A binder for this site on the thioredoxin domain-containing protein from Sphingomonas had to meet two kinds of chemistry at once. The strands and loops of the site placed nonpolar side chains close to charged groups, hydroxyls and exposed backbone, and covering such polar groups generally carries a cost unless they receive new partners.

Target sequence: MPGGHDHGAVAPGIAQLGGAFAFSDTVGRTIAQADFRGRWTLLFFGYSRCRASCPIAIPKMVRTADLLRQSGVAARAMFVDIDVPPLGVMRFRRPGAAAAMAGHSGHAHGHGELDRVAAMRALAKAYDGKLIVATGTRAQLSAATRAFAVAREHIPPRPGELGHSINHSSLIYFLAPDTRVAGYAMHDQSVADIERTLRQLARMT

Starting minibinder (73 residues): SLKQEVDEMEQKIKSHYKKTGNLAFAVLYANIQYLKRYFNRLEDQGDLTEEGKKEFKKALEDFEKAIKQILAQ

In silico complex, binder last:
Amino acid sequence: MPGGHDHGAVAPGIAQLGGAFAFSDTVGRTIAQADFRGRWTLLFFGYSRCRASCPIAIPKMVRTADLLRQSGVAARAMFVDIDVPPLGVMRFRRPGAAAAMAGHSGHAHGHGELDRVAAMRALAKAYDGKLIVATGTRAQLSAATRAFAVAREHIPPRPGELGHSINHSSLIYFLAPDTRVAGYAMHDQSVADIERTLRQLARMT
Amino acid sequence: SLKQEVDEMEQKIKSHYKKTGNLAFAVLYANIQYLKRYFNRLEDQGDLTEEGKKEFKKALEDFEKAIKQILAQ
């Protein structure tokens, strides 16, 4: 039966955005919060095989960062792949489920993980260094999704479906040079509107 | 109905987001849109259990609490 996952994972943790965060690059090196100092980051959470909001948001972020840099604002675009189950989901180790997990989902580094890393690297290559593509350990992504209040759900495939789905909230975050979340954009806003908003925030700092 | 409650929560949050442009309401709006997609998927597929309905009701209560916290400033 669907619905066995932690209900708190879908609830908004909203009183304040904040808290510590870190990510991992495609070769496993840590991207620490301090590495964000000194420039604006347009930050989007998704998954590399997404065919909905990610293909819309990513080009806009890259173009916006380019325009800002051309005008003297230090800015970059970053995509974080959150296609890793939350820690709470891994607490359910029933005997029947454990056998299924060991055979299909319980192994940590099967062909699915290699395919994900390959998709991440292909995405980074497609943007020729203009897009930082990262992910994280389960612990890192749990902390980051709390810090940015990103709702996410790993949806297992139904019988006959290939692969799982990731349902997640879609917001472009503006991470300021002091590493705070200073603003946002919706993925359906124009590049011109996104640039104007972030430029205004940059003038205020 | 639960579907009505989800739709009403989304519209309530959307109104606050549109009126204020506030980051906290923008995040709530993104997250209620996520919750609505999840609810509709389960309902359309016939997968919405009684336990699942309780989970959605609890989530809606948490959204209401979050709205009140933001408005209290």

All structures and outcomes described here reflected a structure prediction model's assessment of the interface, and none was measured in a laboratory. The starting design, which met the target mainly through the second of its three helices, served as the first lead.

## Round 1: Position 69

Binder glutamine 69, in helix 3 and without a stable target contact, was mutated to lysine. The mutation was predicted to be very harmful, and the starting design remained the current lead. The variant could not be placed reliably on the target, a result the contacts did not explain.

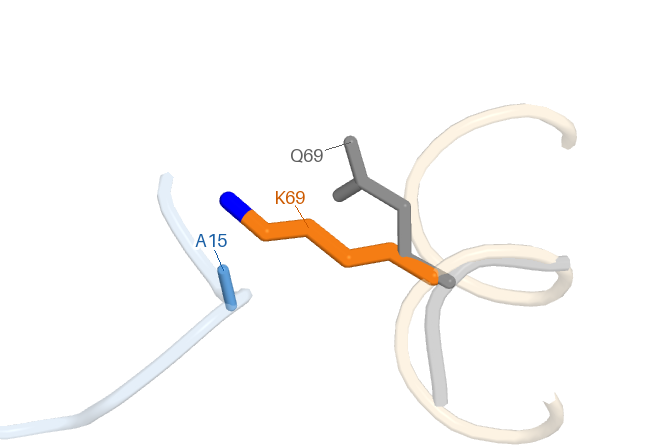
Glutamine 69 to lysine, overlaid on the earlier pose near target Ala15, with the old side chain gray, the new one orange and the target blue. These views use one predicted model apiece and draw its polar contacts as dashes; some don't hold up in repeat predictions, and the text doesn't count them.

## Round 2: Positions 23 and 30

In helix 2, leucine 23 was changed to isoleucine and alanine 30 to glutamate. Leu23 had rested against target Leu17 and Tyr184, while Ala30 had grazed target Ser169, Ser170 and Leu171. The variant was expected to be a much weaker binder and was dropped. No dependable binding arrangement emerged. Altered branching at 23 or a crowded charge at 30 could have been responsible.

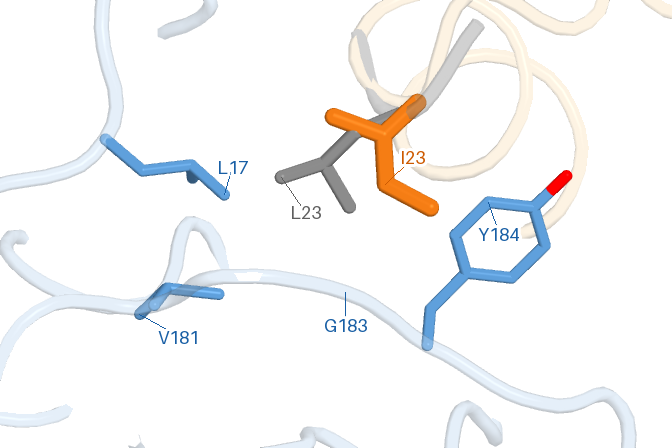
Leucine 23 to isoleucine, overlaid on the earlier pose, with target Leu17, Val181, Gly183 and Tyr184.

## Round 3: Position 31

Asparagine 31 in helix 2, which hydrogen-bonded to target Ser169 and the backbone of target Ala149, was mutated to leucine. The predicted effect was strongly negative, so asparagine stayed. The binder's placement became uncertain, probably because leucine, although similar in size, could form neither bond.

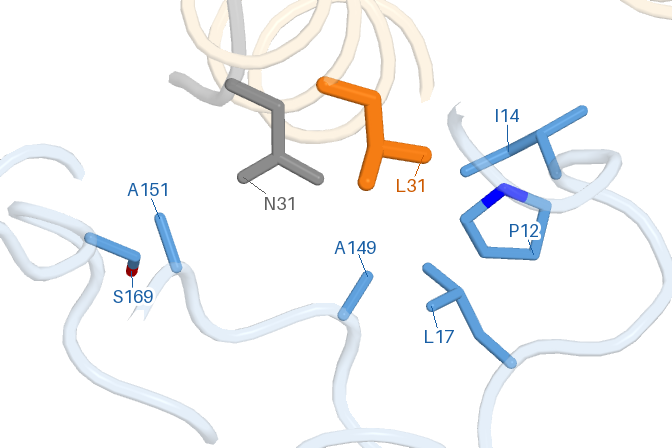
Asparagine 31 to leucine, with target residues including Ala149, Ala151 and Ser169.

## Round 4: Positions 17 and 22

Tyrosine 17 in helix 1 was changed to leucine, and asparagine 22 in the following loop to serine. Tyr17 had lain against target Tyr184 and Met186, whereas Asn22 had only brushed Tyr184. The pair was predicted to be very helpful, and this variant became the current lead.

Both new side chains touched those same partners only lightly, and binder Ala26 gained contact with target Leu171. A smaller residue at 17 may have let helix 2 settle closer, although neither mutation was tested alone.

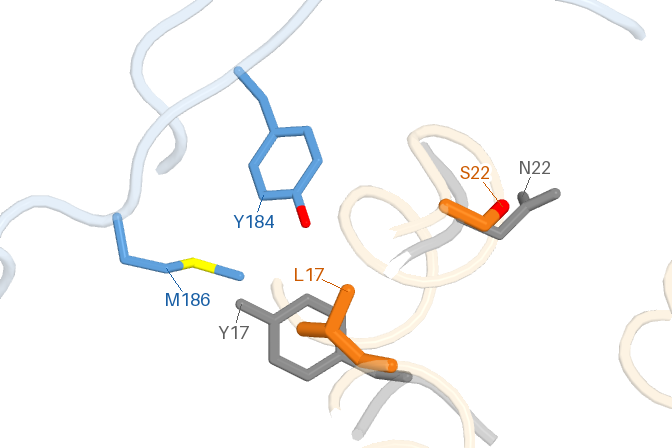
Tyrosine 17 to leucine and asparagine 22 to serine, with target Tyr184 and Met186.

## Round 5: Positions 29 and 45

This round combined tyrosine 29 to leucine with glutamine 45 to aspartate, both in helix 2. Tyr29 had skimmed target Met186, and Gln45 had leaned on target Arg158. A much weaker binder was expected, and neither mutation was kept.

Leu29 still skimmed Met186, and Asp45 formed a salt bridge with Arg158. Binder Tyr38, Leu42 and Glu55 picked up target Phe92, while Glu55 left target Met1. These contacts offered no clear explanation, though aspartate's poor fit to helices may have contributed.

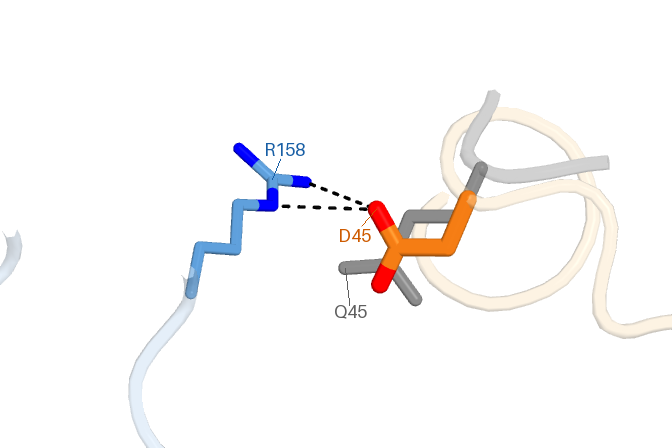
Glutamine 45 to aspartate beside target Arg158, with the old binder overlaid on the new pose.

## Round 6: Position 63

Phenylalanine 63, which touched target Ala11 from helix 3, was mutated to glutamine. This was predicted to be very harmful, and the current lead stood. Gln63 met target Val10 instead, and the binder shifted. A polar amide was probably a poor substitute for a large ring beside this nonpolar loop.

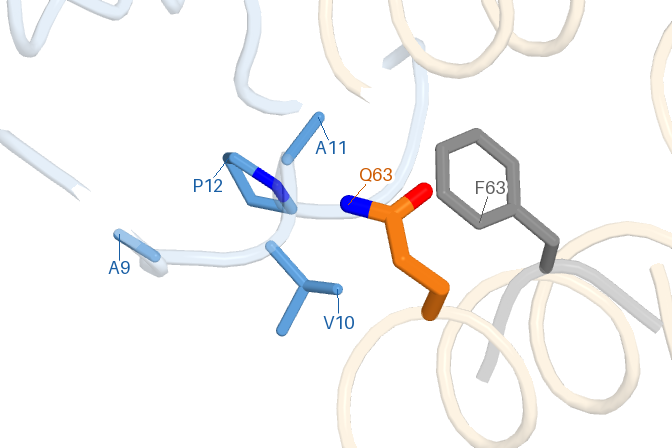
Phenylalanine 63 to glutamine, with target Ala9, Val10, Ala11 and Pro12.

## Round 7: Position 63 again

The same neighbor of target Ala11, phenylalanine 63, was next changed to leucine. The predicted effect was negative, though less so than with glutamine, and phenylalanine was retained. Leu63 made no lasting target contact, and binder Glu55 lost target Met1. The two substitutions suggested that nonpolar character helped here, but that the ring's size or shape also mattered.

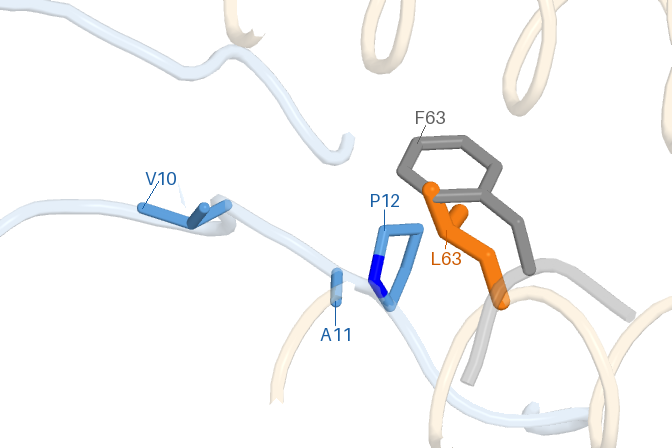
Phenylalanine 63 to leucine, with target Val10, Ala11 and Pro12.

## Round 8: Positions 31 and 34

Asparagine 31 was mutated to methionine and tyrosine 34 to aspartate. Asn31 had bonded to target Ala149 and Ser169. One helical turn away, Tyr34 had nestled among target Ala151, Arg152, Glu153, Asn167, His168 and Ser169, hydrogen-bonding to the Arg152 backbone and, through its own backbone, to Asn167.

The variant was expected to be a far weaker binder and was set aside. No reliable complex was obtained, plausibly because polar bonds and a broad ring surface were removed together. Their shares could not be separated.

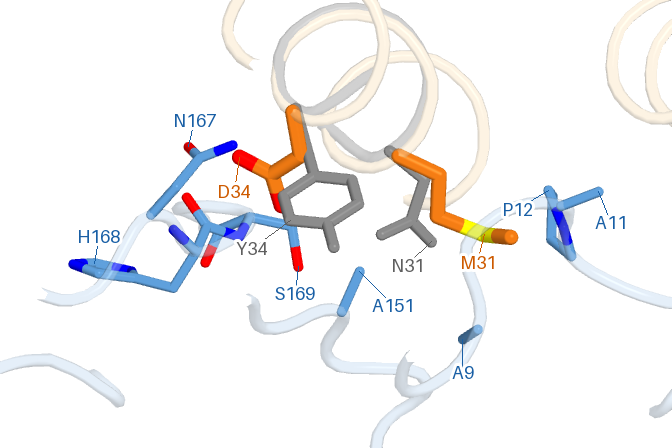
Tyrosine 34 to aspartate and asparagine 31 to methionine, overlaid on the earlier pose, with target residues including Ala151, Asn167, His168 and Ser169.

## Round 9: Position 38

Tyrosine 38 in helix 2, which lay against target Met1 and Glu153, was changed to arginine. The mutation was predicted to be helpful and joined those of round 4 in the current lead. Arg38 stayed against Glu153 and added a salt bridge to it, while binder positions 38 and 55 both lost Met1. Pairing with the carboxylate probably outweighed those losses.

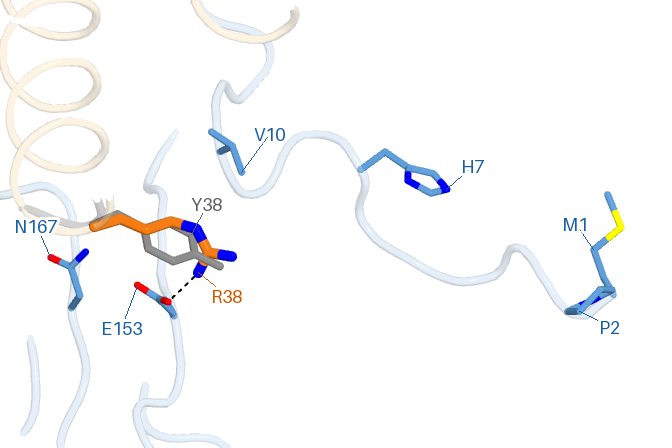
Tyrosine 38 to arginine, with target residues including Met1, Glu153 and Asn167.

## Round 10: Positions 45 and 59

Glutamine 45 to glutamate was paired with alanine 59 to lysine. Gln45 had contacted target Arg158, and Ala59, in helix 3, had contacted target Val10. The combination was predicted to be harmless but offered no advantage, so the current lead was unchanged.

Glu45 added a salt bridge with Arg158, Lys59 found no steady partner, the binder moved, and its Phe63 lost target Ala11. Gains and losses may have cancelled.

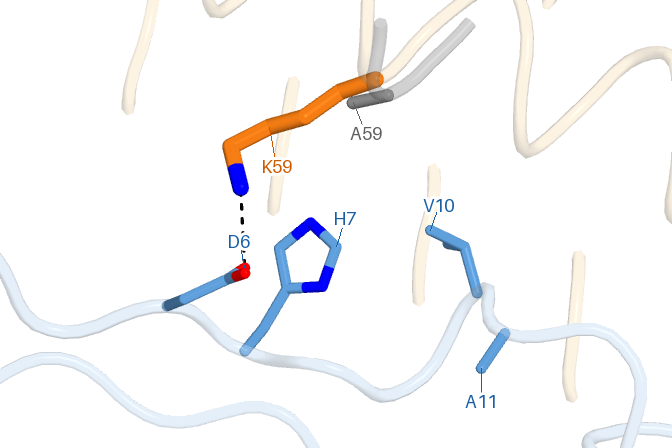
Alanine 59 to lysine, with target Asp6, His7, Val10 and Ala11.

## Round 11: Position 31 again

Asparagine 31, still bonded to target Ser169 and the Ala149 backbone, was mutated to aspartate. The predicted effect was strongly negative, and the mutation was discarded. Asp31 made only glancing contact with target Ala149, Ala151 and Ser169. The binder shifted, separating its Leu23 from target Val181 and its Phe63 from target Ala11. Aspartate kept the shape of asparagine but added a charge and, like leucine, lacked the amide donor that this site appeared to need.

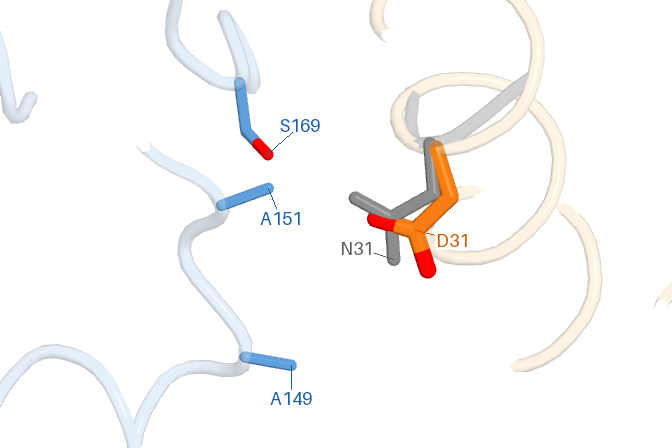
Asparagine 31 to aspartate beside target Ala149, Ala151 and Ser169, with the old binder overlaid on the new pose.

## Round 12: Positions 30 and 73

Alanine 30 was changed to leucine and the terminal glutamine 73 to phenylalanine. Ala30 had lightly touched target Ser169, Ser170 and Leu171, and Gln73 had just reached target Ala15. Together they were predicted to be very harmful and were not carried forward. The binder lacked a well-defined position. As in round 2, a larger residue at 30 may not have fitted, but both tests included a second mutation.

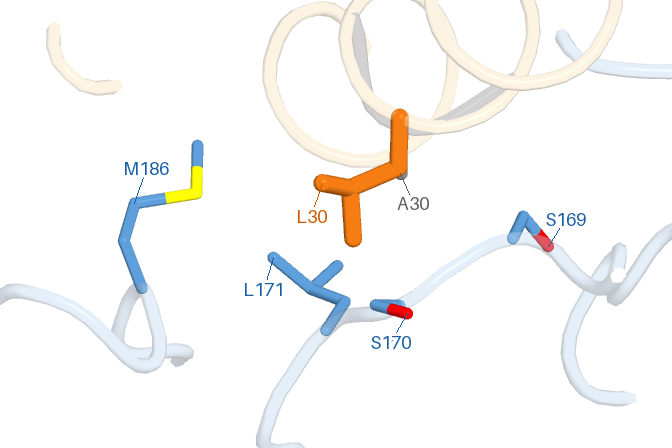
Alanine 30 to leucine, overlaid on the earlier pose, with target Ser169, Ser170, Leu171 and Met186.

## Round 13: Positions 21 and 26

Glycine 21 was mutated to glutamine and alanine 26 to isoleucine. The loop residue Gly21 had hydrogen-bonded through its backbone to target Tyr184, and Ala26 in helix 2 had sat against target Leu171 and Tyr184. This design was expected to be a much weaker binder, leaving the current lead in place.

Gln21 bonded to the Tyr184 backbone and reached target Thr197, Ile26 added target Leu17 and Tyr173, and helix 1 gained contacts with target Tyr184 and Met186. However, the binder moved, its Asn31 lost both hydrogen bonds, and its Tyr34 lost the bond to target Arg152. Extra bulk at one end may have levered helix 2 away from its polar partners.

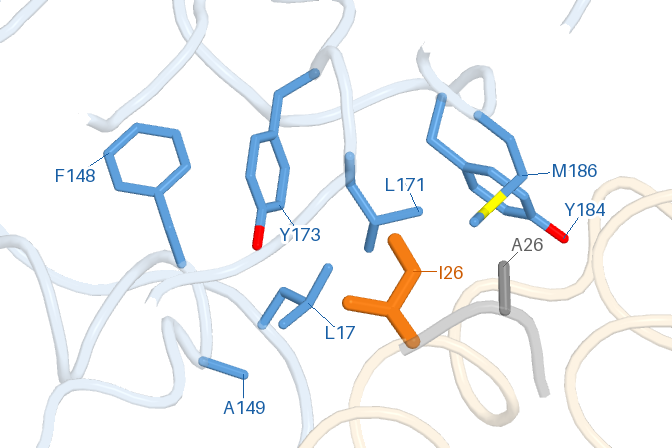
Alanine 26 to isoleucine, with target residues including Leu17, Leu171, Tyr173 and Tyr184.

## Round 14: Positions 23 and 41

Leucine 23 and arginine 41 were each changed to tryptophan. Leu23 had fitted against target Leu17, Val181 and Tyr184. Arg41, farther along helix 2, had formed a salt bridge with target Glu153 and touched target Ile155. The predicted effect was strongly negative, and both original residues were kept. No convincing bound arrangement was found, perhaps owing to crowding at 23, the lost charge at 41, or both.

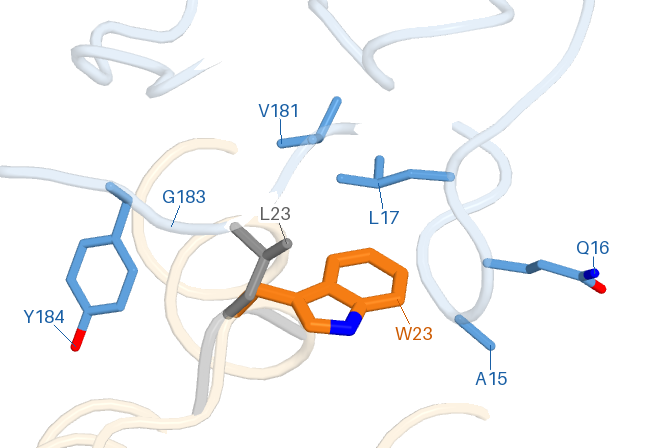
Leucine 23 to tryptophan, overlaid on the earlier pose, with target residues including Leu17, Val181 and Tyr184.

## Round 15: Position 34

Tyrosine 34 was mutated to phenylalanine. Its ring had contacted target Val10, Ala151 to Glu153 and Asn167 to Ser169, and its hydroxyl had bonded to the backbones of target Ala9 and Arg152. The change was predicted to be harmless, with no clear gain, and was not adopted.

Phe34 lost the hydroxyl bonds but preserved the ring contacts and its backbone bond to Asn167, while binder Val27 gained target Ile14. The ring therefore seemed to matter more than the hydroxyl.

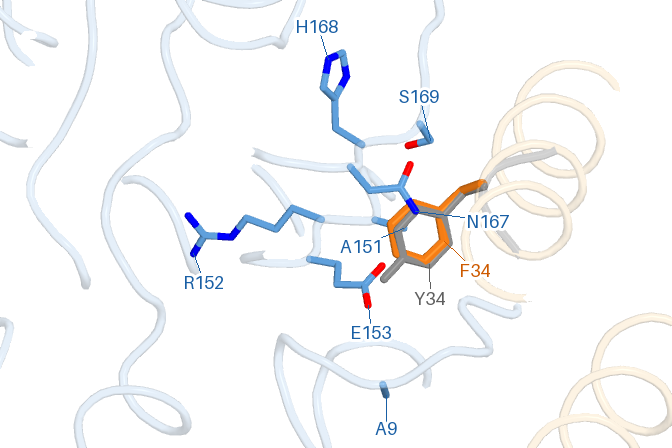
Tyrosine 34 to phenylalanine, with target residues including Ala9, Arg152, Glu153 and Asn167.

## The final design and the preferences of the site

The best design carried tyrosine 17 to leucine, asparagine 22 to serine and tyrosine 38 to arginine. Its interface was modelled with confidence, and it was expected to be a much stronger binder than the start.

Final sequence: SLKQEVDEMEQKIKSHLKKTGSLAFAVLYANIQYLKRRFNRLEDQGDLTEEGKKEFKKALEDFEKAIKQILAQ

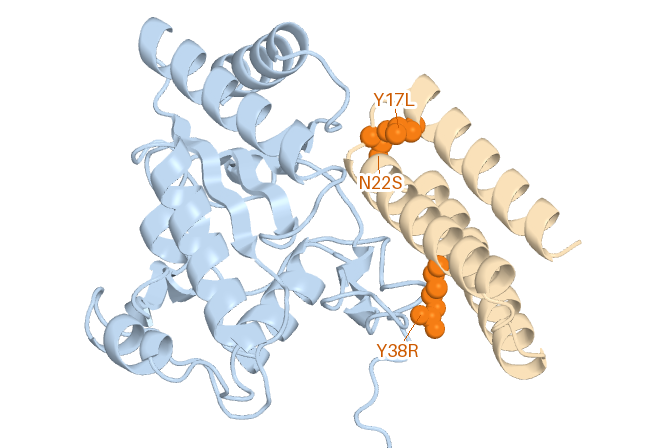
The final complex, with the target pale blue, the binder pale orange and the side chains that differ from the start as orange spheres.

The predictions favored an interface carried by binder helix 2. At one end, Leu23 and a small Ala26 covered the nonpolar patch around target Tyr184, with binder Leu17 and Ser22 favored as a pair nearby. In the middle, Asn31 supplied a neutral amide to target Ala149 and Ser169, and position 34 accepted either tyrosine or phenylalanine. Farther along, Arg38 and Arg41 offered positive charge to target Glu153. On helix 3, phenylalanine was preferred at 63.

The predictions argued against replacing Asn31, shrinking Phe63 or placing lysine at 69. Less directly, because the mutations came in pairs, they disfavored added bulk at 21, 23, 26 and 30, and loss of the ring at 34 or the charge at 41. New contacts alone did not ensure a better design, particularly when the central hydrogen bonds were lost.